Designing a Nanobody Against a DUF2511 Domain-Containing Protein

The target is a DUF2511 domain-containing protein from Gammaproteobacteria.

Target sequence: MNIRTTLIVVILFALSGCGQSSSSGLEVSKGEFGESWPFTVESGVVDCVDGQAAIFKTGGTSYQLNGFARSSGYAPIDPIWRENPEIPGVRVNIGSMIDLALEQC

Starting nanobody sequence: QVQLQESGGGLVQAGDSLRLSCAASGRTFSLYDMGWFRQAPGKEREFVAGIEAIDGSTHYADFVKGRFTISRDNVKNTVYLQMNSLKPEDTAVYYCAASRVDFESLLTGSNAYWGQGTQVTVSS

The predicted pose of the binder on its target:
Amino acid sequence: MNIRTTLIVVILFALSGCGQSSSSGLEVSKGEFGESWPFTVESGVVDCVDGQAAIFKTGGTSYQLNGFARSSGYAPIDPIWRENPEIPGVRVNIGSMIDLALEQC
Amino acid sequence: QVQLQESGGGLVQAGDSLRLSCAASGRTFSLYDMGWFRQAPGKEREFVAGIEAIDGSTHYADFVKGRFTISRDNVKNTVYLQMNSLKPEDTAVYYCAASRVDFESLLTGSNAYWGQGTQVTVSS
């Protein structure tokens, strides 16, 4: 029996059971939010994990939005957190994205 | 969004105790770091006490010196500030604050929700 065949079956089974997970989270995009969009990427999914961790998923990476996500080991948001173009060192407010993520709890 | 309403302020004498309450409305209160700030006339708003959502850790400004205690009740969606041994220097408007980002954001007031404030006046 091929280990690759077993892994494929396990992956397909997980994906078959994951129809549940594809409905998880809320798609968000720069087009919807305009100047209030806080990320350097154009879109992604906000979600809530374990009832408390707010995350933003884009490009195969899950980024932290709040302290619960940070303590759970999700990637730092800093590399994709857009800076205020008028005030150096100040980041665009991400509060609305956190609120949307927490609504997915 | 969370909306915050402080209560429990008033006029007391030096040495008295007072308990402030901050009722929160909105979803997921238990996920917010909570804090108290104050602003005396002619002064900048300053941090008084905070309590982290993640583990309930409490933090106090140095001037508190063990006189104040912050606590929270996630069932009632309320945060409290028990103030003992009040001094005239404690006279200020006290504000409740909440942050959904992290505790550092609460300390700076960045990305925070604010209540309307409650006046505390301590006479000598």

Every structure and every outcome described here was computed; no nanobody in this document was made or tested, so all statements about binding are predictions.

1. The first edit was Y32I, in CDR1, the first of the nanobody's three binding loops (residues are numbered sequentially along each chain as shown). The edited design is expected to be a far stronger binder than the starting one, and it became the current lead. In the starting design, the binder's Y32 made only slight contact with the target's D99, and I32 made no lasting contact at all. The modelled binding arrangement changed, however. Binder residues V101 and N111 now rested against the target's W81, and the backbone of S110 hydrogen-bonded with the backbone of R91. In exchange, the binder lost R100's packing against D99, V101's contact with I98 and D102's salt bridge with R70. The gain therefore cannot be read from residue 32's own contacts; it may come from the rearrangement around it.

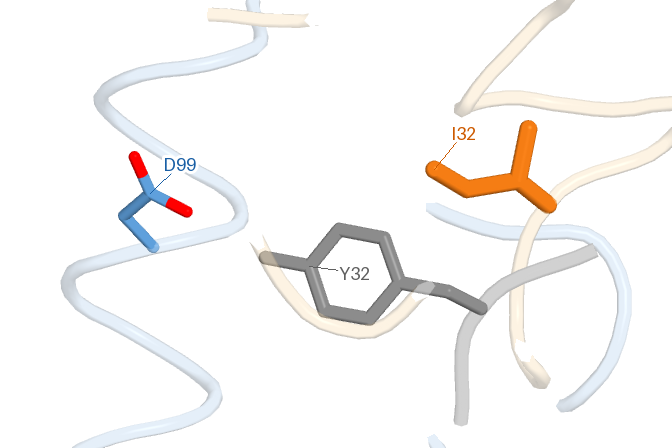
Close-up of Y32I, with the old side chain in gray, the new one in orange and the target's D99 in blue. Each close-up shows one of several predicted models, with close polar atoms joined by dashes; the text follows the consensus of the predictions, so the two can differ.

2. The next edit, V101M, fell in CDR3, the third binding loop. It came out behind the current lead in the prediction, and V101 was kept. The backbone hydrogen bond with the target's G67 survived, as did the side chain's contacts with W81 and I94, and M101 added a contact with I98. Elsewhere the binder's R100 lost its side-chain hydrogen bond to the backbone of G95, and S110 lost its backbone hydrogen bond with R91. N111 exchanged its contact with W81 for contacts with N93 and the backbone of I94. Methionine is larger than valine, and a plausible inference is that fitting it in disturbed its neighbors more than the extra contact repaid.

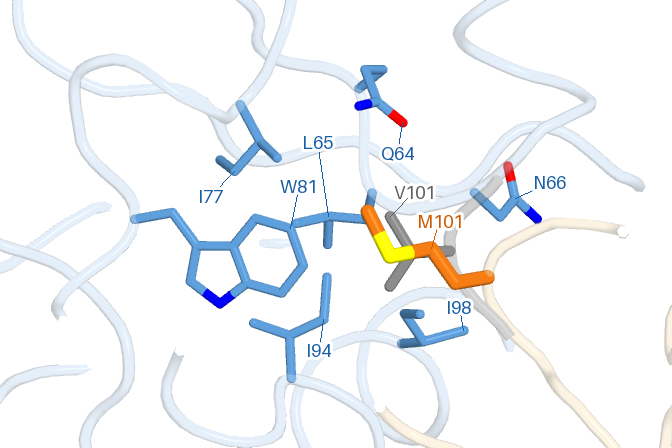
Close-up of V101M, with the target's W81, I94 and I98 among the residues drawn.

3. D102K, also in CDR3, reversed the charge of a binder residue. This design is computed to be strongly unfavorable relative to the current lead, which stayed in place. D102 had only grazed the target's Q64 and G67, whereas K102 formed a salt bridge with D78. N111 also gained contacts with N93 and the backbone of I94, but S110 gave up its backbone hydrogen bond with R91, keeping only a side-chain one to that residue's backbone, and Y113 lost its hydrogen bond to N93. The new salt bridge clearly did not settle the matter. The target's R70 lies close by, and its positive charge may suit an aspartate there better than a lysine.

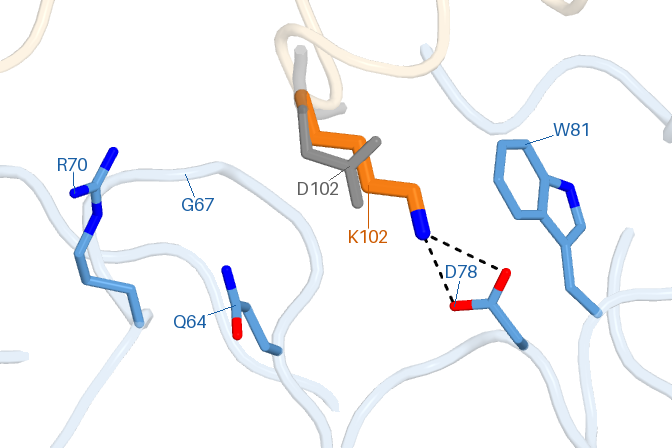
Close-up of D102K, with the target's Q64, G67, R70, D78 and W81 drawn.

4. Two edits were made together, L31E in CDR1 and S105N in CDR3. L31E/S105N is predicted to be damaging, and the current lead was not replaced. The binder's L31 had rested against the target's F68 and L102; E31 kept F68 but lost L102. N105 settled against W81, which S105 had only brushed, while the binder's A53 lost its contact with F68. Glutamate's charge is probably a poor match for the nonpolar surface of F68 and L102, but since the edits came as a pair, the drop cannot be assigned to either one.

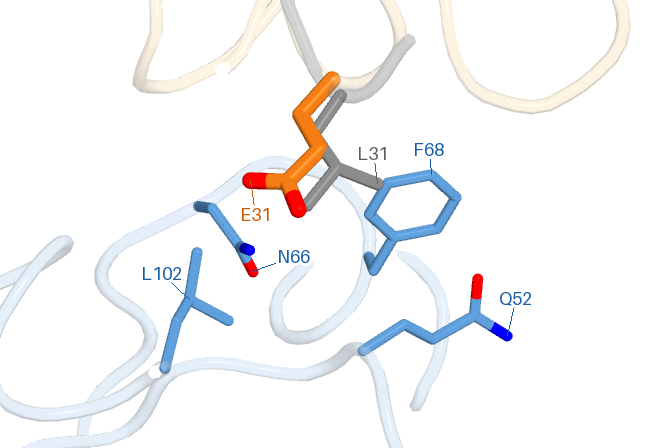
Close-up of L31E, with the target's Q52, N66, F68 and L102 drawn.

5. D102V returned to position 102, this time with a nonpolar side chain. It ranks far lower than the current lead in the prediction, so D102 stayed. V102 came to rest against the target's R70, and the nearby binder residue E104 formed a salt bridge with that same arginine. N111 gained contacts with N93 and the backbone of I94, while the S110 backbone hydrogen bond with R91 and the Y113 hydrogen bond to N93 disappeared. Like the lysine, valine removes the negative charge at 102, and that shared loss near R70 may be part of the cause, even though E104 supplied a negative charge of its own.

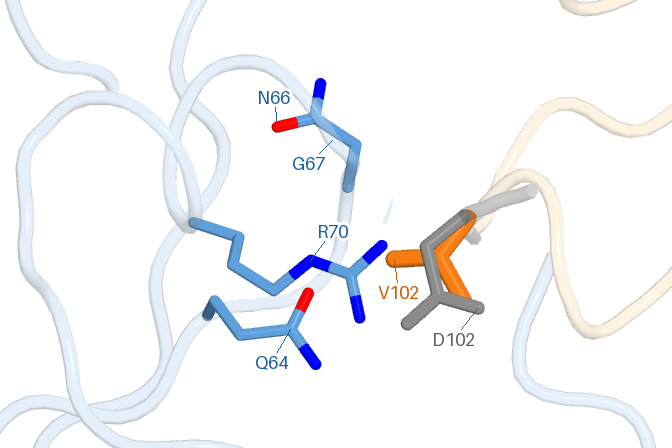
Close-up of D102V, with the target's Q64, N66, G67 and R70 drawn.

6. The pair L31Y/Y113F changed one residue in CDR1 and one in CDR3. Together they are expected to give a much weaker binder, and neither was carried forward. In the current lead, L31 lay against the target's F68 and L102, and Y113 hydrogen-bonded to N93. The model could not place either new side chain reliably against the target, so there are no dependable new contacts to compare, and the result does not show which edit mattered more.

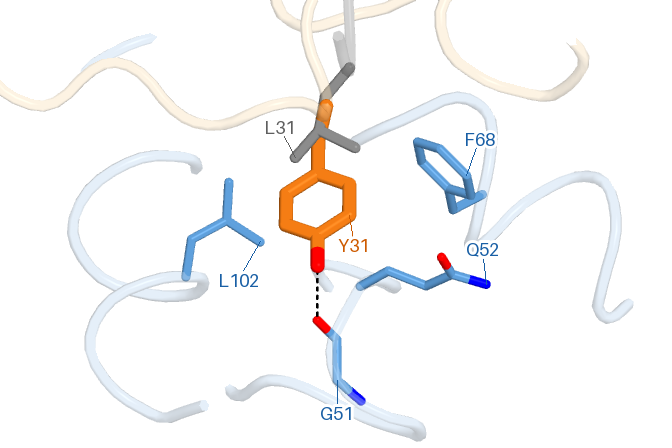
Close-up of L31Y, with the target's G51, Q52, F68 and L102 drawn.

7. S30K placed a long, positively charged side chain in CDR1. It is predicted to be tolerated, level with the current lead but no improvement on it, so S30 was retained. Serine had made only marginal contact with the target's F68, and lysine did the same. The one other change was a new contact between the binder's I54 and the target's G67. Position 30 appears to sit at the margin of the interface, which would explain why such a large change in size and charge made so little difference.

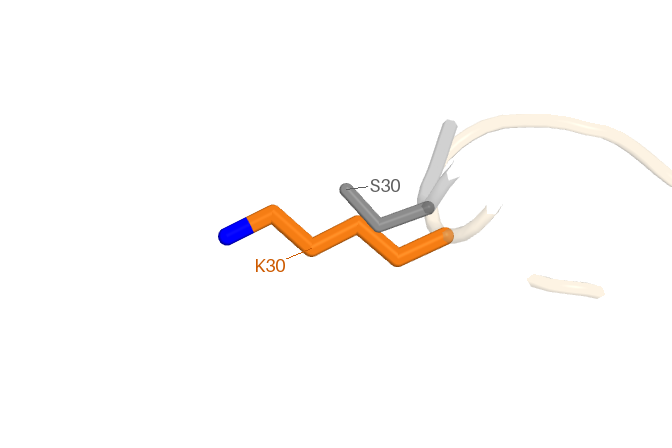
Close-up of S30K, where no target residue is close enough to be drawn.

8. L31R tested a positive charge at position 31, with no other edit alongside. The design comes out far behind the current lead in the prediction, and L31 remained. R31 still touched the target's F68 but lost L102, and the neighboring A53 also lost its contact with F68. Two polar contacts appeared elsewhere: D102 formed a salt bridge with R70, and N111 hydrogen-bonded to the backbone of V92. They did not make up the difference. A charged side chain probably suits the nonpolar F68 and L102 less well than leucine does.

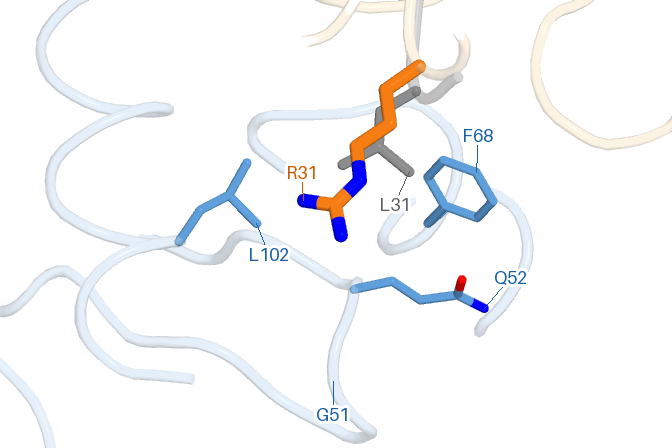
Close-up of L31R, with the target's G51, Q52, F68 and L102 drawn.

9. S105R introduced a positive charge in CDR3. It is computed to be favorable, ranking plainly above the previous design, and it became the current lead. S105 had made only faint contact with the target's W81. R105 rested against W81 and formed a salt bridge with D78, while N111 gained a contact with R91 and S110 lost its backbone hydrogen bond with that residue. The likely reason for the gain is charge: arginine is positive, the target's aspartate is negative, and serine could not form that pairing.

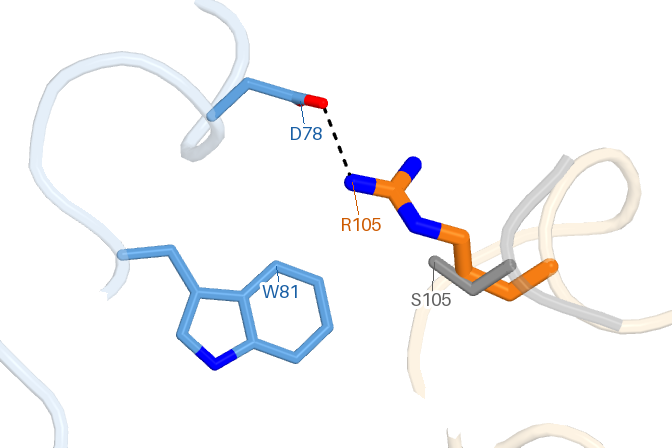
Close-up of S105R, with the target's D78 and W81 drawn.

10. I54T in CDR2, the second binding loop, was combined with R105A in CDR3. The I54T/R105A design is predicted to perform about as well as the current lead, which was kept. T54 held the contact with the target's F68 that I54 had made. A105 lost both the salt bridge with D78 and the contact with W81. S110 regained its backbone hydrogen bond with R91, while N111 moved off that residue. The contacts do not explain why removing the salt bridge cost so little, and a benefit from one edit could be hiding a loss from the other.

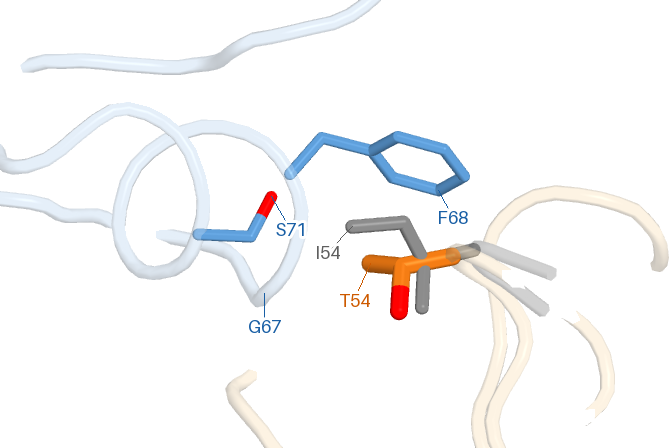
Close-up of I54T, with the target's G67, F68 and S71 drawn.

11. L31N put a small, uncharged polar side chain at position 31. It is predicted to be highly damaging, and the current lead kept its leucine. L31 had touched the target's Q52, F68 and L102; N31 reached only F68. No other contact changed, which makes this a fairly clean comparison. Asparagine is more polar than leucine and offers less nonpolar surface, a probable reason for the weaker prediction beside F68 and L102.

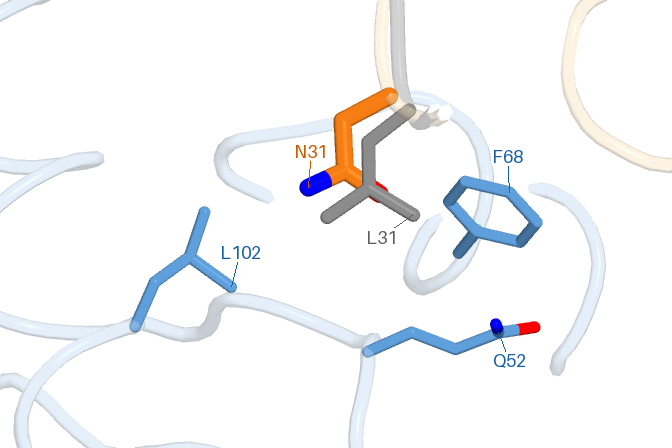
Close-up of L31N, with the target's Q52, F68 and L102 drawn.

12. S110T/N111P changed two neighboring residues in CDR3. The pair ranks far below the current lead in the prediction, and both original residues were kept. The side chain of S110 had hydrogen-bonded to the backbone of the target's G89. N111 had rested against W81 and R91, with its side chain hydrogen-bonded to the backbone of R91. Neither replacement could be positioned with confidence. Proline's side chain cannot form the hydrogen bond that asparagine made, which may have contributed, but the two edits were not separated.

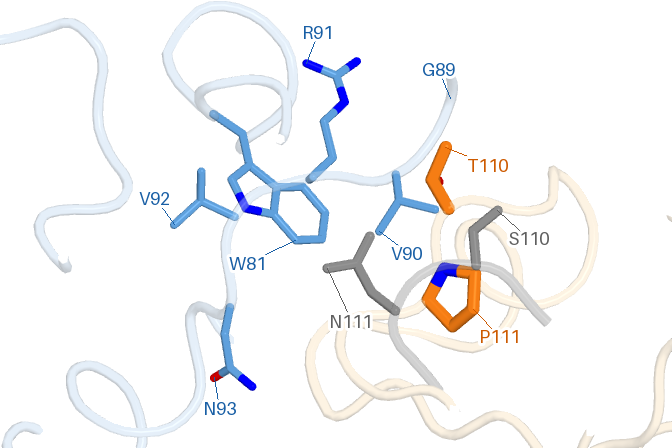
Close-up of S110T/N111P, with the target's W81, G89, V90, R91, V92 and N93 drawn.

13. Y113W exchanged one aromatic side chain in CDR3 for a larger one. This design is expected to be a far weaker binder than the current lead, so Y113 stayed. The tyrosine had hydrogen-bonded to the target's N93, whereas W113 made only passing contact with it. Keeping an aromatic ring was evidently not enough in the model; the lost hydrogen bond, the greater bulk of tryptophan, or both may be responsible.

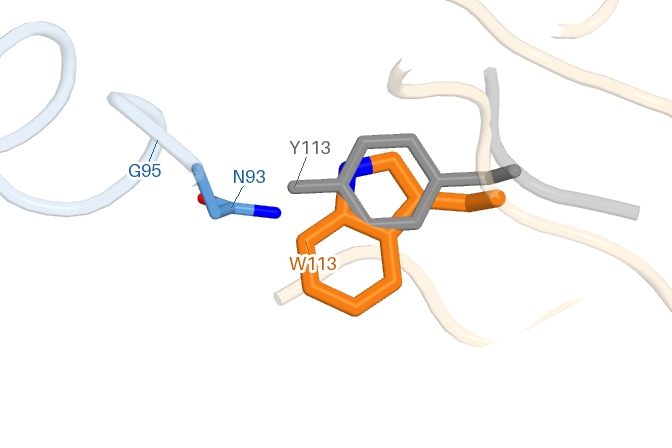
Close-up of Y113W, with the target's N93 and G95 drawn.

14. L31F/Y113F placed phenylalanine at two positions, one in CDR1 and one in CDR3. The combination is computed to be very unfavorable, and the current lead stood. F31 kept its contact with the target's F68 but lost Q52 and L102, although the binder's T28 now touched L102. F113 had no lasting contact with the target. Phenylalanine lacks tyrosine's hydroxyl group, which probably accounts for the lost hydrogen bond to N93. How much each edit contributed to the poor result remains unknown.

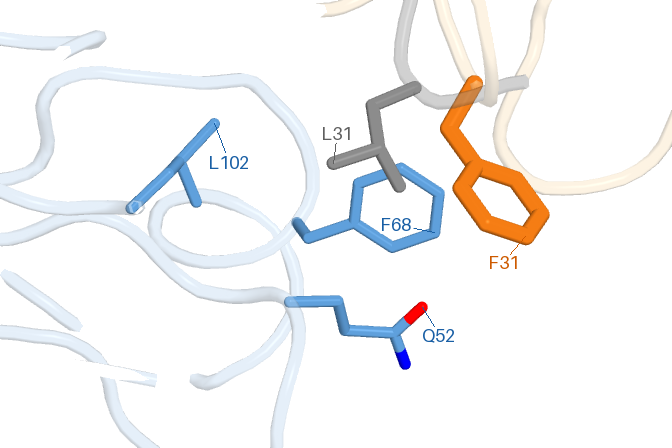
Close-up of L31F, with the target's Q52, F68 and L102 drawn.

15. V101G stripped the side chain from a central CDR3 position. The design falls far behind the current lead in the prediction, and V101 was retained. Valine had rested against the target's W81 while its backbone hydrogen-bonded with the backbone of G67. With glycine, the model gave no trustworthy placement, so the fate of those contacts is unclear. Glycine offers no side chain to meet W81, and that missing nonpolar surface is a likely part of the problem.

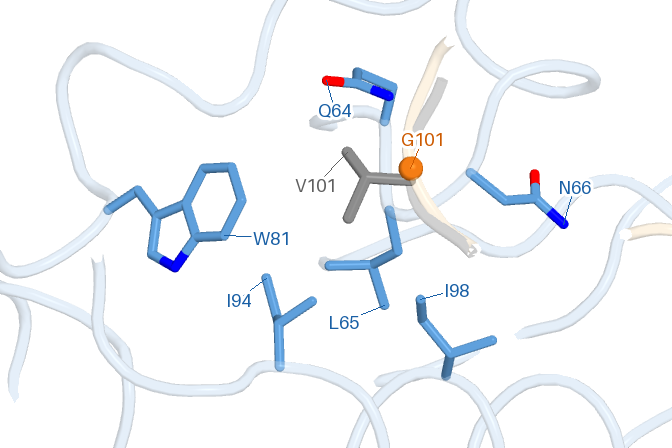
Close-up of V101G, laid onto the earlier design's pose, with the target's Q64, L65, N66, W81, I94 and I98 drawn.

16. I54V in CDR2 was paired with S110L in CDR3. I54V/S110L is predicted to be advantageous, plainly ahead of the previous design, and both edits were carried into a new current lead. V54 kept the contact with the target's F68 and added one with S71. At position 110, the serine side chain's hydrogen bond to the backbone of G89 was replaced by leucine's nonpolar contact with the same glycine. The added nonpolar surface of leucine may have helped, but no design tested either edit alone, so the gain belongs to the pair.

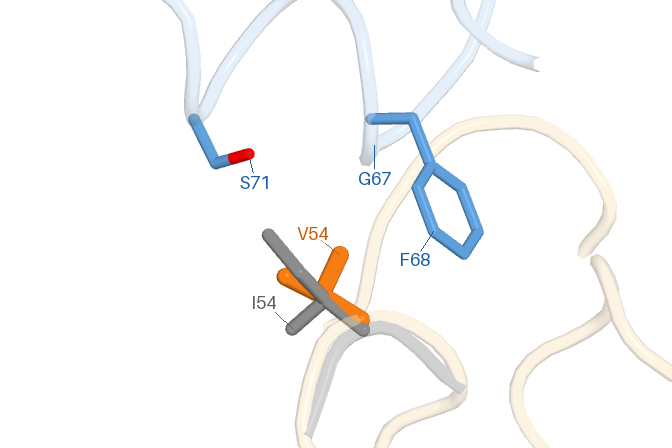
Close-up of I54V, with the target's G67, F68 and S71 drawn.

17. A53G removed a single methyl group from CDR2. Even so, the design ranks lower than the current lead in the prediction, and A53 was kept. A53 had rested against the target's F68, which G53 scarcely met. Two other contacts also went: L31 with L102, and the side-chain hydrogen bond from R100 to the backbone of G95. The simplest inference is that alanine's small nonpolar side chain is useful against F68.

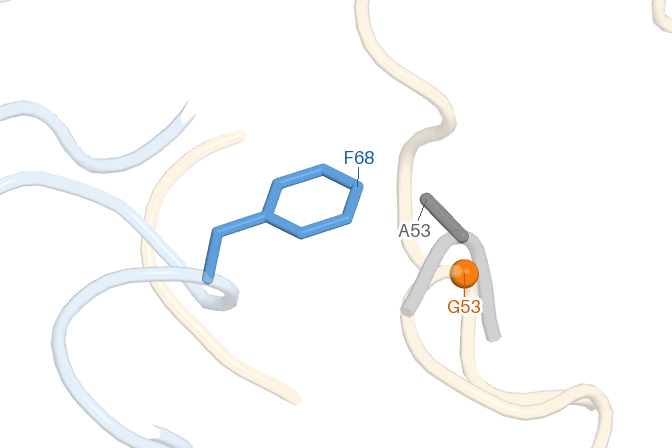
Close-up of A53G, with the target's F68 drawn.

18. I32Y put tyrosine back at position 32, now within a changed interface. It is expected to be a much weaker binder, and the current lead kept I32. Neither side chain had a lasting contact with the target. With tyrosine, however, the binder's Q1 lost its contact with G95, and L31 lost L102. The effect thus seems to be indirect, with the bulkier, more polar tyrosine perhaps unsettling the residues around it.

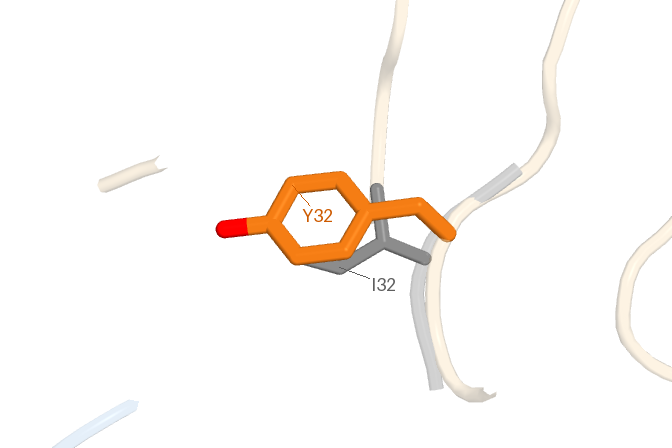
Close-up of I32Y, where no target residue is close enough to be drawn.

19. R105S restored serine at position 105. The prediction puts this design level with the current lead, which was left unchanged. R105 had formed a salt bridge with the target's D78 and rested against W81; S105 kept only a weak contact with W81. The salt bridge therefore seems to have added little in this setting, although the earlier change from serine to arginine had been favored. The contacts do not show why its value differed.

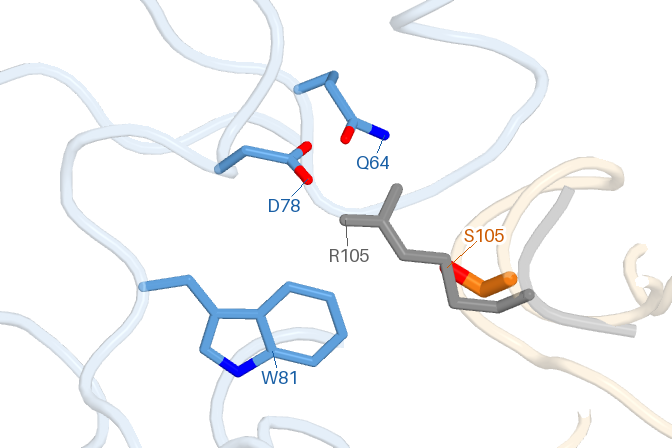
Close-up of R105S, with the target's Q64, D78 and W81 drawn.

The highest-ranked design overall was the one carrying Y32I, S105R, I54V and S110L, which is predicted to be a far stronger binder than the starting nanobody.

Final nanobody sequence: QVQLQESGGGLVQAGDSLRLSCAASGRTFSLIDMGWFRQAPGKEREFVAGIEAVDGSTHYADFVKGRFTISRDNVKNTVYLQMNSLKPEDTAVYYCAASRVDFERLLTGLNAYWGQGTQVTVSS

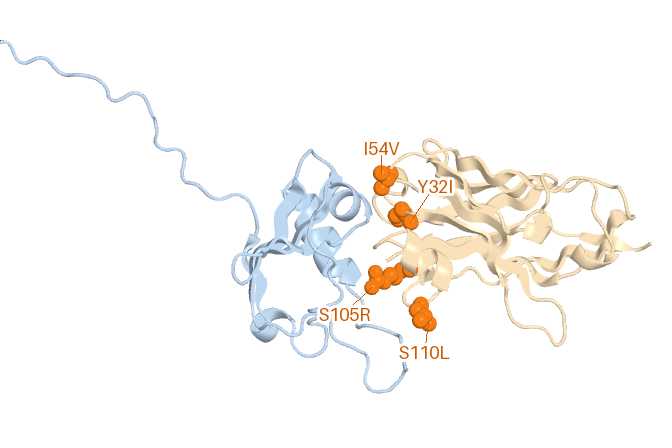
The whole final complex, with the target in pale blue, the binder in pale orange and the side chains that differ from the start shown as orange spheres.

What this target wants from a binder, as far as the predictions go, begins with a nonpolar patch formed by its F68 and L102. Binder position 31 favors leucine there. Arginine and asparagine each fell far behind on their own, and glutamate, tyrosine and phenylalanine fared poorly in pairs with other edits. Even another nonpolar side chain is thus not a safe substitute. At position 53, alanine is favored over glycine. Position 54 accepts a modest side chain against F68, but valine and threonine were tried only alongside other edits, so the ideal choice is open.

Position 32 favors isoleucine over tyrosine. The comparison pointed the same way in both directions, although the residue does not hold the target directly.

In CDR3, position 101 favors valine: methionine was worse and glycine much worse. Position 102 favors aspartate, since both lysine and valine were strongly disfavored, perhaps because the target's R70 is nearby. Position 113 favors tyrosine over tryptophan; phenylalanine appeared only in losing pairs. Tyrosine's hydrogen bond to N93 is not among the final design's predicted contacts, so its role is less certain. R100 forms a salt bridge with D99 and hydrogen-bonds to the backbone of G95, which makes it a sensible residue to keep, though it was never edited.

Arginine at position 105 can pair with D78, but its advantage depended on the design around it, and serine later did equally well. Leucine at 110 is supported only together with valine at 54. Changing 110 and 111 to threonine and proline together is best avoided. Position 30 tolerated lysine without benefit.

The broader lesson is that one new contact is weak evidence of improvement. Lysine at 102 gained a salt bridge and methionine at 101 gained a nonpolar contact, yet both ranked lower. The predictions favor keeping the nonpolar contacts at 31, 53 and 101, preserving the aspartate at 102, and judging each edit by what happens across the whole interface.